# A nanobody against an N-acetyltransferase domain-containing protein from Eubacteriales

Target sequence: MQENLYEINSISYQIRIVKECDLDSLLLVKSDASIHADRFQQQNNGKAVYFGAFINNCAVGYVLLSLDNKEDVMPYTNQEKCADMIDLLVIEPLRNYGIGTRLSLVCEKYCKEAAIPYLGLDVNPTDNSAAKRLYERLGYHAVGELHLDGVYEYTDEQGNQGKYEDCCIDMIKRV

Starting nanobody, numbered sequentially like the target: EVQLVESGGGLVQAGGSLRLSCVASGIPSLSNALAWYRQPPGNERDWVATILGTRTTYADSVKGRFTVSRDNAKNTLYLQMNSLEPEDTATYYCWDIVGNIWGQGTLVTVSS

Co-folded model of the target and the binder:
């Protein structure tokens, strides 16, 4: 696999597959060591490819490309295999410069080269409508119904308990 | 050794203004990718503002009140903070993203 160099405003960055030595740097993007270790293990087991975006080996973004079939979308892919882009994230200072789009395009290229005919993702169409519109411009379309993706409990500043329900729709593209 | 040094912090009344500076030492120039972060007491660091080349972006909480800028001749990054609120109380850090170099921080305290 060739590593790809990209530029934003004369700043060079690289998108490449995460190596074990990168795991500490990924904490800058999401401060959860166990999730990065688990994703690296999925990659070692051939179940996923963990892509990162790096400036001088400092992680500034990532996406997990799960190679397990995205079963819920099978009626919409004519039963053909669909990989899944999971938890695409770019650090706040570098958002809206196109790094996230580039991460998704690298996933598409991987799927094309691996003969995986579809690529999908989940998006919350209410809370992340800008992301949904971006993926539509990139050729993805929504399929199926809204589904509960997760329930996140929190305690507010006053000590009150609350819930956040992340309702998402699947989006797919033939790559 | 390369270091970033913030200055300009201090105590200010709510509604007031401060200008923070971040100066690089040990290198000829700051990179084209620079950010300000802040760490409120007892909390994690939060992003404040980015300047990437000439393009600036801001966290929603500071938009319209804070302005990031740079002076390439002086090798200095600035943060102009206006209409300060007690919630802006934090240690402010500059970050050179390309070099992955953080400053040591400068404390801003906004009194009510």

All structures and binding outcomes described here are computed predictions, not measurements.

## 1. A33→Q, T50→M and R55→V

The binder's A33, in CDR1, packs against target I11. In CDR2, T50 and R55 lie against target P93 and Y97 and hydrogen-bond to the backbone of P93 and N96, respectively.

This mutant is predicted to bind less strongly than the parent sequence. It has no reliable pose, so new contacts are unknown, though neither methionine nor valine can make the old side-chain hydrogen bonds. The parent stays.

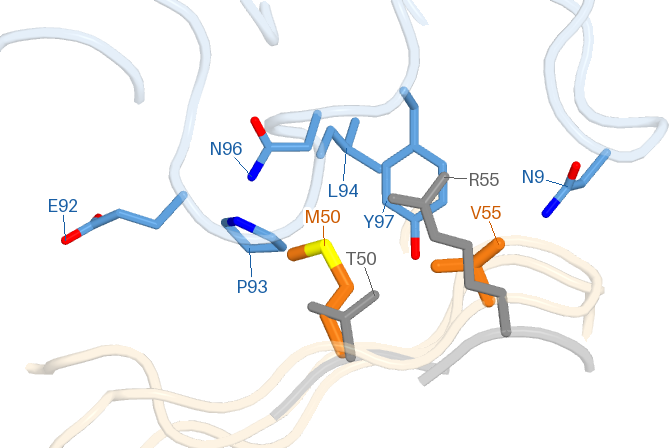
T50→M and R55→V overlaid on the earlier pose near target P93, N96 and Y97, with old side chains gray, new ones orange and target residues blue. These views use one predicted model apiece and draw its polar contacts as dashes; the text counts only contacts that most of the models share.

## 2. A33→L and L52→I

Binder A33 touches only target I11. L52, in CDR2, contacts target I8, N9, L94 and Y97, with a backbone hydrogen bond to N9.

The mutant shows greatly improved predicted binding and becomes the parent sequence. L33 spans target I11 and L94, while I52 retains only packing on N9 and Y97. Binder T50 loses its hydrogen bond, and I97 loses target L94. Leucine filling hydrophobic space that alanine leaves open may outweigh these losses, although neither substitution is tested alone.

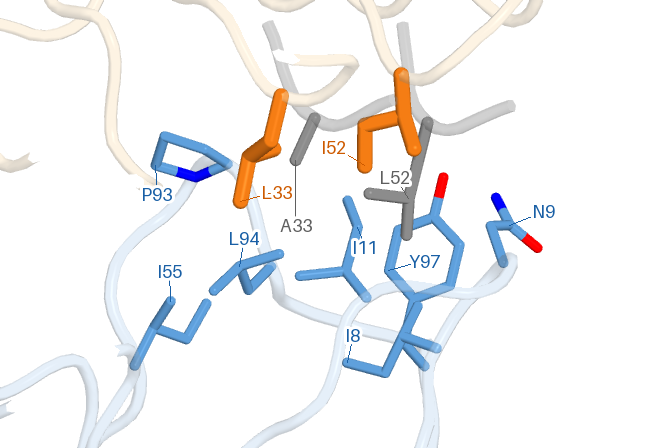
A33→L and L52→I beside target N9, I11, L94 and Y97.

## 3. N32→L, L34→N and T57→K

In CDR1, N32 rests against target I11. Neither L34 nor CDR2's T57 holds a lasting contact with the target.

Following these substitutions, predicted binding is sharply reduced, and no dependable pose emerges. Position 34 usually faces a nanobody's core, so asparagine there might unsettle the fold. The parent is kept.

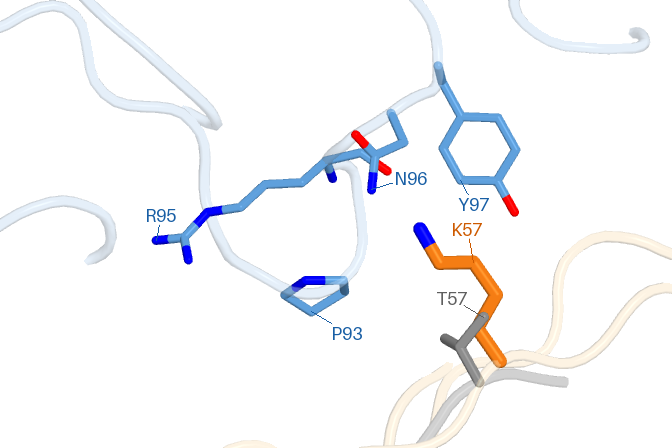
T57→K near target P93, R95, N96 and Y97.

## 4. I52→V and N100→D

Binder I52 lies against target N9 and Y97, and N100, in CDR3, against target C58.

The pair makes predicted binding weaker, so it is dropped. V52 and D100 touch the same residues as before, leaving the result unexplained by contacts. Valine's smaller surface or the cost of partly burying a charge could contribute.

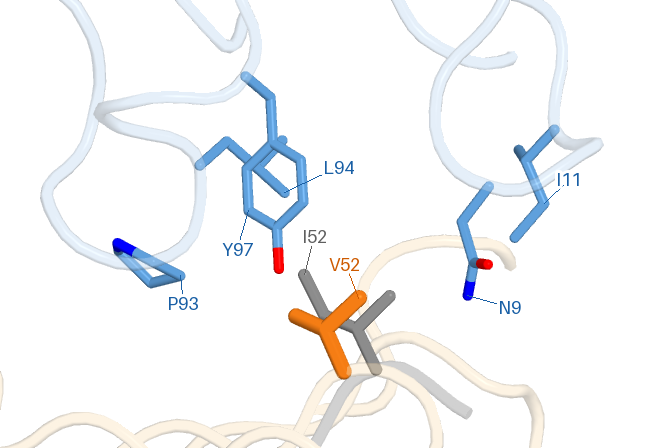
I52→V beside target N9 and Y97.

## 5. L33→I, T50→K and N100→M

Binder L33 bridges target I11 and L94, T50 sits on target P93, and N100 meets target C58.

With these substitutions installed, the nanobody is expected to be a far inferior binder, and the parent stands. Its placement is uncertain. A long, charged lysine may suit the proline ring poorly, but the other changes could equally be responsible.

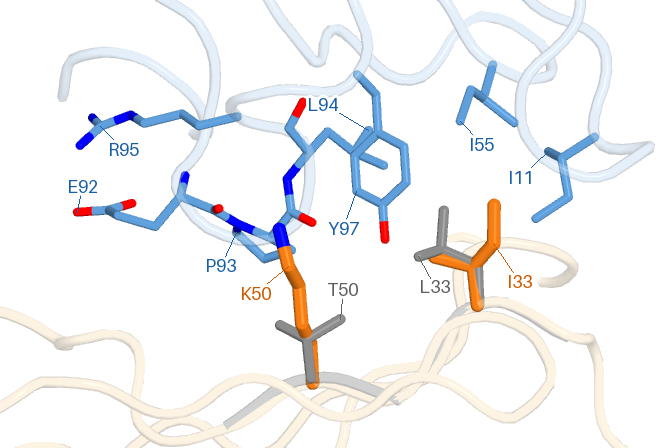
L33→I and T50→K overlaid on the earlier pose near target I11, P93 and L94.

## 6. L30→I, I52→F and G53→N

Binder I52 contacts target N9 and Y97, while L30 in CDR1 and G53 in CDR2 have no regular partner.

Introduce these substitutions and what you get is an improvement in predicted binding, and a new parent sequence. F52 reaches target I8, N9, I11, L94 and Y97. I30 stays clear, N53 grazes target N9, and binder V98 loses target I55. The phenyl ring is the likeliest contributor, since its broad face can cover nonpolar side chains from both the target's strand and its neighbouring loop.

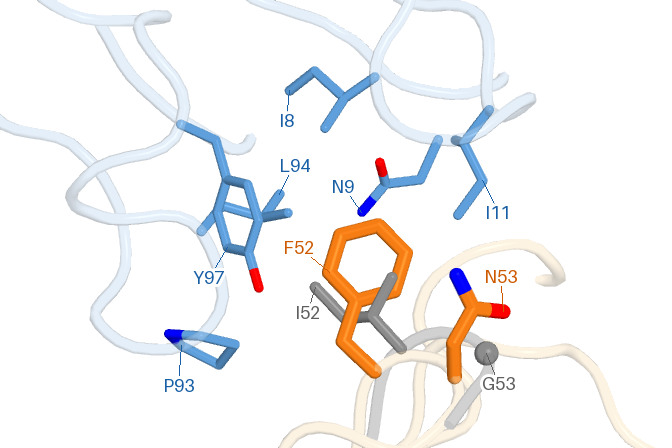
I52→F and G53→N near target I8, N9, I11, L94 and Y97.

## 7. N32→K and N53→D

Binder N32 packs against target I11, and N53 just brushes target N9.

In the prediction, this mutant binds less strongly than the parent sequence, which is retained. The nanobody adopts a different pose, in which neither K32 nor D53 steadily engages the target. Charges may be unwelcome beside this largely nonpolar patch.

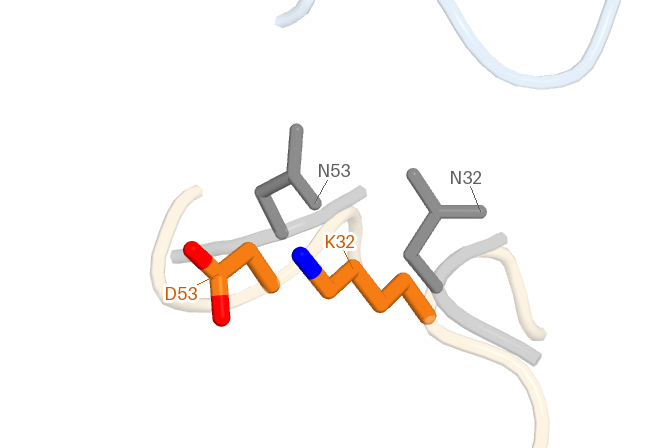
N32→K and N53→D, with the old binder overlaid on the new pose and no target residue near enough to draw.

## 8. T50→E and F52→T

Binder T50 rests on target P93, and F52 covers target I8, N9, I11, L94 and Y97.

The mutant shows greatly reduced predicted binding and is set aside. E50 still meets P93, but T52 offers only a hydrogen bond to Y97. Binder R55 gains hydrogen bonds to the backbone of target P93 and R95, while binder W95 loses target L28. The new polar contacts apparently cannot replace the ring's packing, and the acid beside P93 may add a penalty.

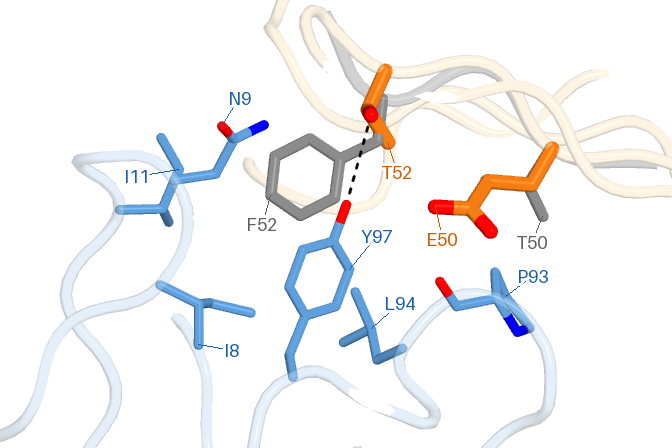
T50→E and F52→T among target I8, I11, P93, L94 and Y97.

## 9. N53→G and R55→K

These CDR2 residues make only glancing contacts, N53 with target N9 and R55 with target Y97.

Following the substitutions, predicted binding is enhanced, and the mutant becomes the parent sequence. The restored G53 has no steady partner, K55 still skims Y97, and binder N32 loosens from target I11. These contacts do not account for the gain, though glycine may let CDR2 turn with less strain.

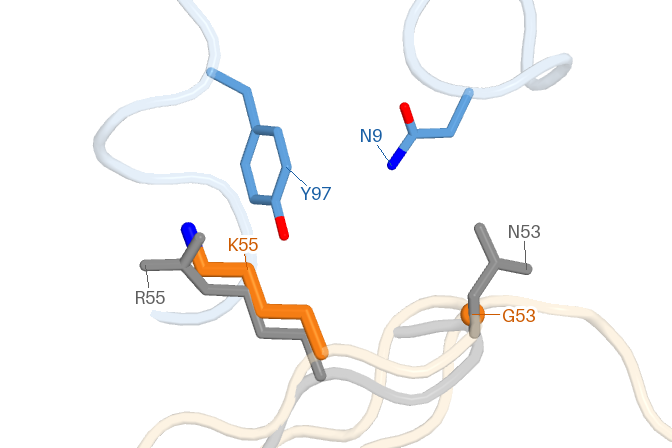
N53→G and R55→K near target N9 and Y97.

## 10. F52→L and T57→K

Binder F52 spans the target patch formed by I8, N9, I11, L94 and Y97, while T57 makes no lasting contact.

These substitutions weaken predicted binding and are not kept. L52 holds only N9 and Y97, and K57 hydrogen-bonds to the backbone of target E92 and R95. Again, added hydrogen bonds seem not to repay lost hydrophobic coverage.

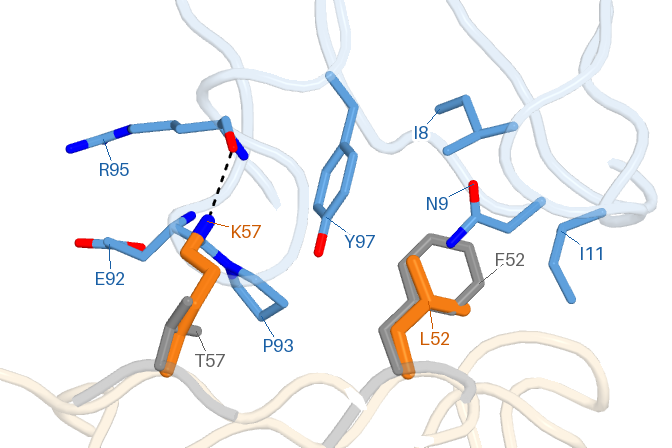
F52→L and T57→K near target N9, E92, R95 and Y97.

## 11. F52→Y and I97→L

Binder F52 nestles among target I8, N9, I11, L94 and Y97. The binder's I97, in CDR3, lies against target P93.

With both changes installed, the model expects a much poorer binder and finds no trustworthy pose. Tyrosine's hydroxyl may lack room or a partner, or leucine's different branching may fit P93 badly. The parent remains.

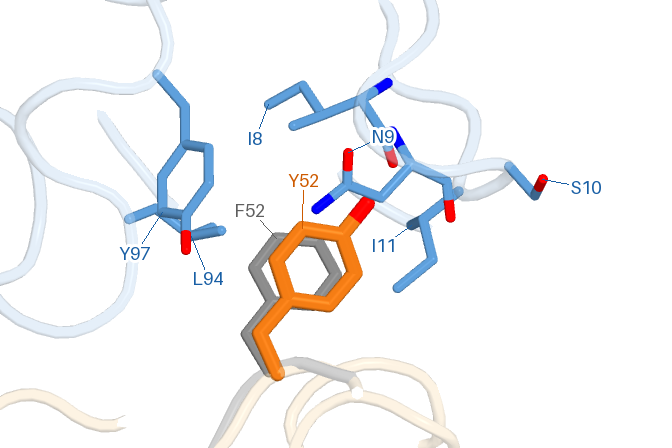
F52→Y overlaid on the earlier pose near target I8, N9, I11, L94 and Y97.

## 12. W95→F and I97→K

In CDR3, W95 packs against target I91 and I97 against target P93.

Introduce this pair and the result is a steep decline in predicted binding, with no settled pose. Shrinking the aromatic ring and placing a charge beside proline could each weaken the hold on this target loop. Neither is carried forward.

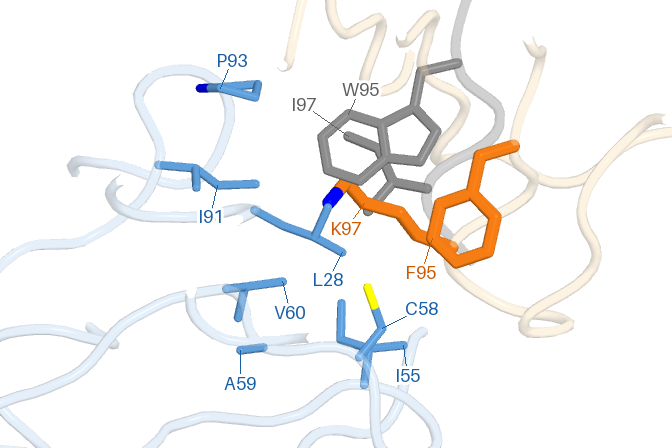
W95→F and I97→K near target L28, V60, I91 and P93.

## 13. L33→E and F52→L

Binder L33 and F52 share target I11 and L94, and F52 also reaches I8, N9 and Y97.

This mutant is computed to bind far less strongly than the parent sequence, which stays. E33 keeps only I11, L52 keeps only Y97, and binder I97 loses target P93. Binder E44 and W102 pick up target S31 and L28, respectively, but this seems a poor exchange for a hydrophobic cluster thinned and given a charge.

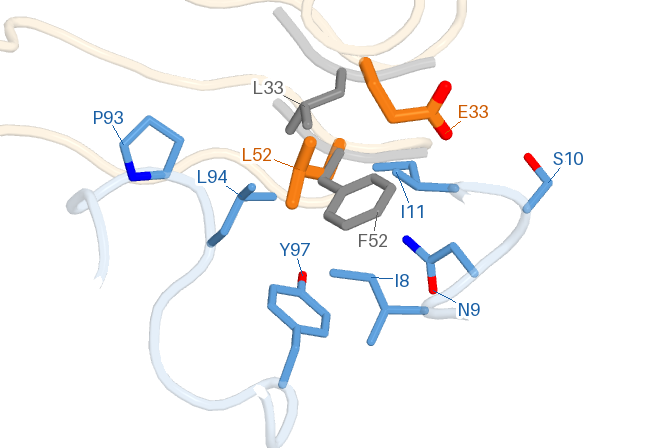
L33→E and F52→L near target I11, L94 and Y97.

## 14. L33→W and I97→V

Binder L33 sits against target I11 and L94, and binder I97 against target P93.

The mutant shows much weaker predicted binding and is discarded. It cannot be placed with confidence. Both residues remain hydrophobic, suggesting that size matters: tryptophan may crowd its site, or valine may leave a gap.

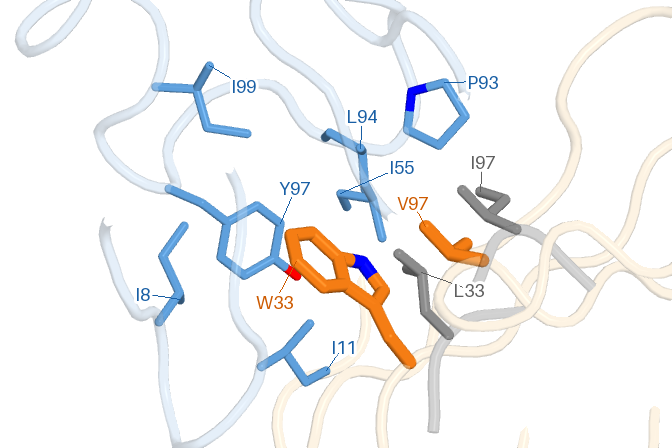
L33→W and I97→V near target I11, P93 and L94.

## 15. A35→G and I97→T

The binder's A35, in CDR1, lightly touches target P93, which binder I97 also contacts.

Following these substitutions, predicted binding falls sharply, and the pose is unresolved. Both remove nonpolar surface around the proline, which may leave it poorly enclosed. The parent is unchanged.

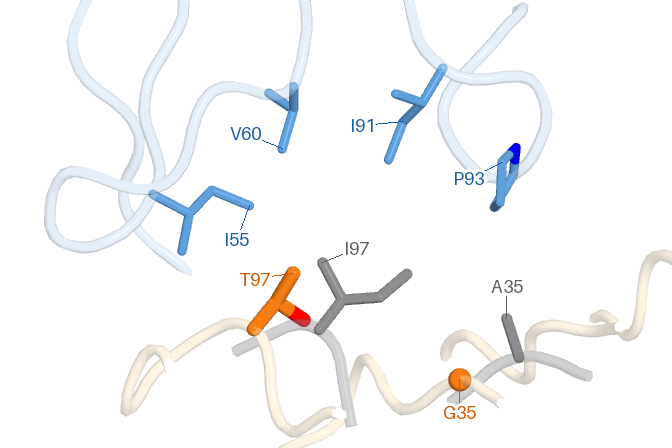
A35→G and I97→T near target I91 and P93.

## 16. F52→L and N100→E

Binder F52 lies across target I8, N9, I11, L94 and Y97, and N100 adjoins target C58.

The substitutions make predicted binding much weaker and are left behind. L52 contacts only N9 and Y97. E100 keeps C58 and hydrogen-bonds to the backbone of target N57, while binder W95 also gains C58. Losing the ring probably costs packing, and the acid, like aspartate in mutant 4, may carry its own cost.

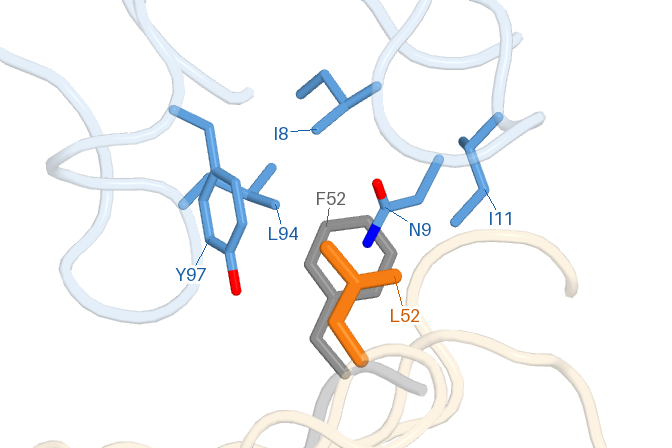
F52→L among target I8, N9, I11, L94 and Y97.

## 17. A35→Y and I97→F

Binder A35 grazes target P93, and binder I97 packs against it.

With these aromatic residues installed, the nanobody is predicted to be a far inferior binder, so the parent is retained. No credible pose is found. The rings may overfill the space around P93, much as the smaller residues of mutant 15 may underfill it.

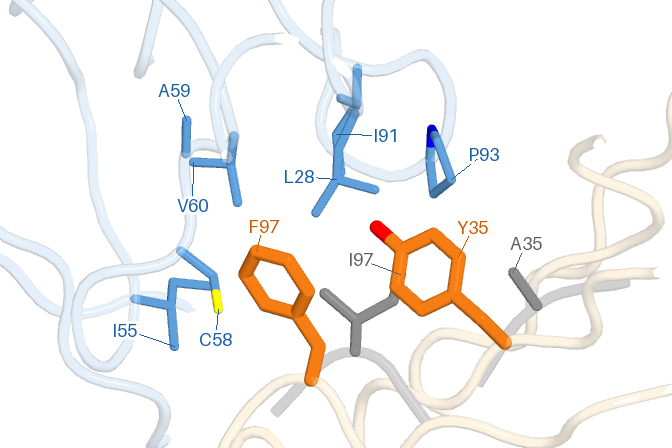
A35→Y and I97→F near target V60, I91 and P93.

## 18. N32→D, F52→L and K55→R

Binder N32 skims target N9 and I11, F52 covers I8, N9, I11, L94 and Y97, and K55 brushes Y97.

Introduce these substitutions and a large decline in predicted binding follows, leaving the parent in place. D32 only grazes I11, R55 packs against Y97, and L52 again holds just N9 and Y97. Lost phenylalanine contacts are the likely common thread, although the acid near I11 may contribute.

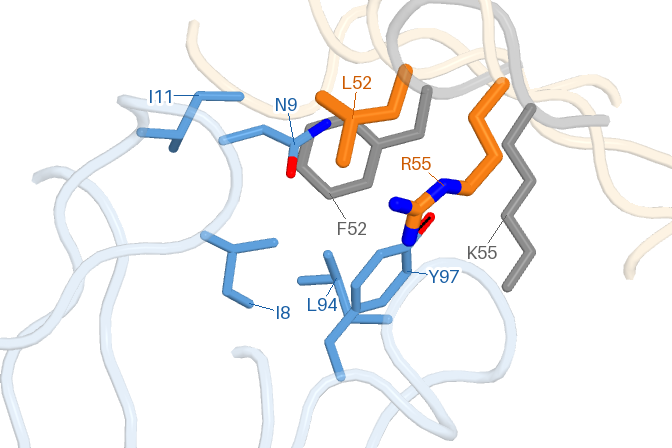
F52→L and K55→R near target I8, N9, I11, L94 and Y97.

## The best design and what the target favors

The best design is mutant 9, which differs from the start by L30→I, A33→L, L52→F and R55→K. It is predicted to bind far better than the starting nanobody, with a confidently modelled interface.

Final sequence: EVQLVESGGGLVQAGGSLRLSCVASGIPSISNLLAWYRQPPGNERDWVATIFGTKTTYADSVKGRFTVSRDNAKNTLYLQMNSLEPEDTATYYCWDIVGNIWGQGTLVTVSS

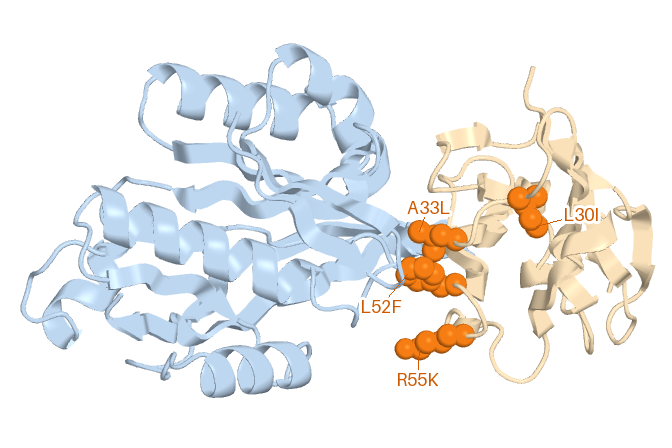
The whole final complex, with the target pale blue, the binder pale orange and side chains that differ from the start as orange spheres.

The predictions favor closely fitted hydrophobic packing, though substitutions always come in groups and individual preferences are inferred. The target patch of I8, N9, I11, L94 and Y97 is best served by phenylalanine at binder position 52, with leucine at 33 bridging I11 and L94. Glycine at 53 and lysine at 55 accompany the best result while hardly touching the target.

Target P93 is enclosed by binder T50, I97 and the framework residues Y37 and W47, with a small A35 alongside. Every mutant that alters position 50 or 97 fares worse, so the predictions favor keeping threonine and isoleucine there. In CDR3, they also favor tryptophan at 95 against target I91 and neutral asparagine at 100 against C58. Binder V98, never varied, packs on target I11 and makes a backbone hydrogen bond to N56. Framework E87 lies near the like-charged target E157, a possible repulsion that remains untested.

The predictions disfavor charges at binder positions 32, 33, 50, 97 and 100, bulky rings at 33, 35 and 97, and trading the phenyl ring at 52 for hydrogen bonds.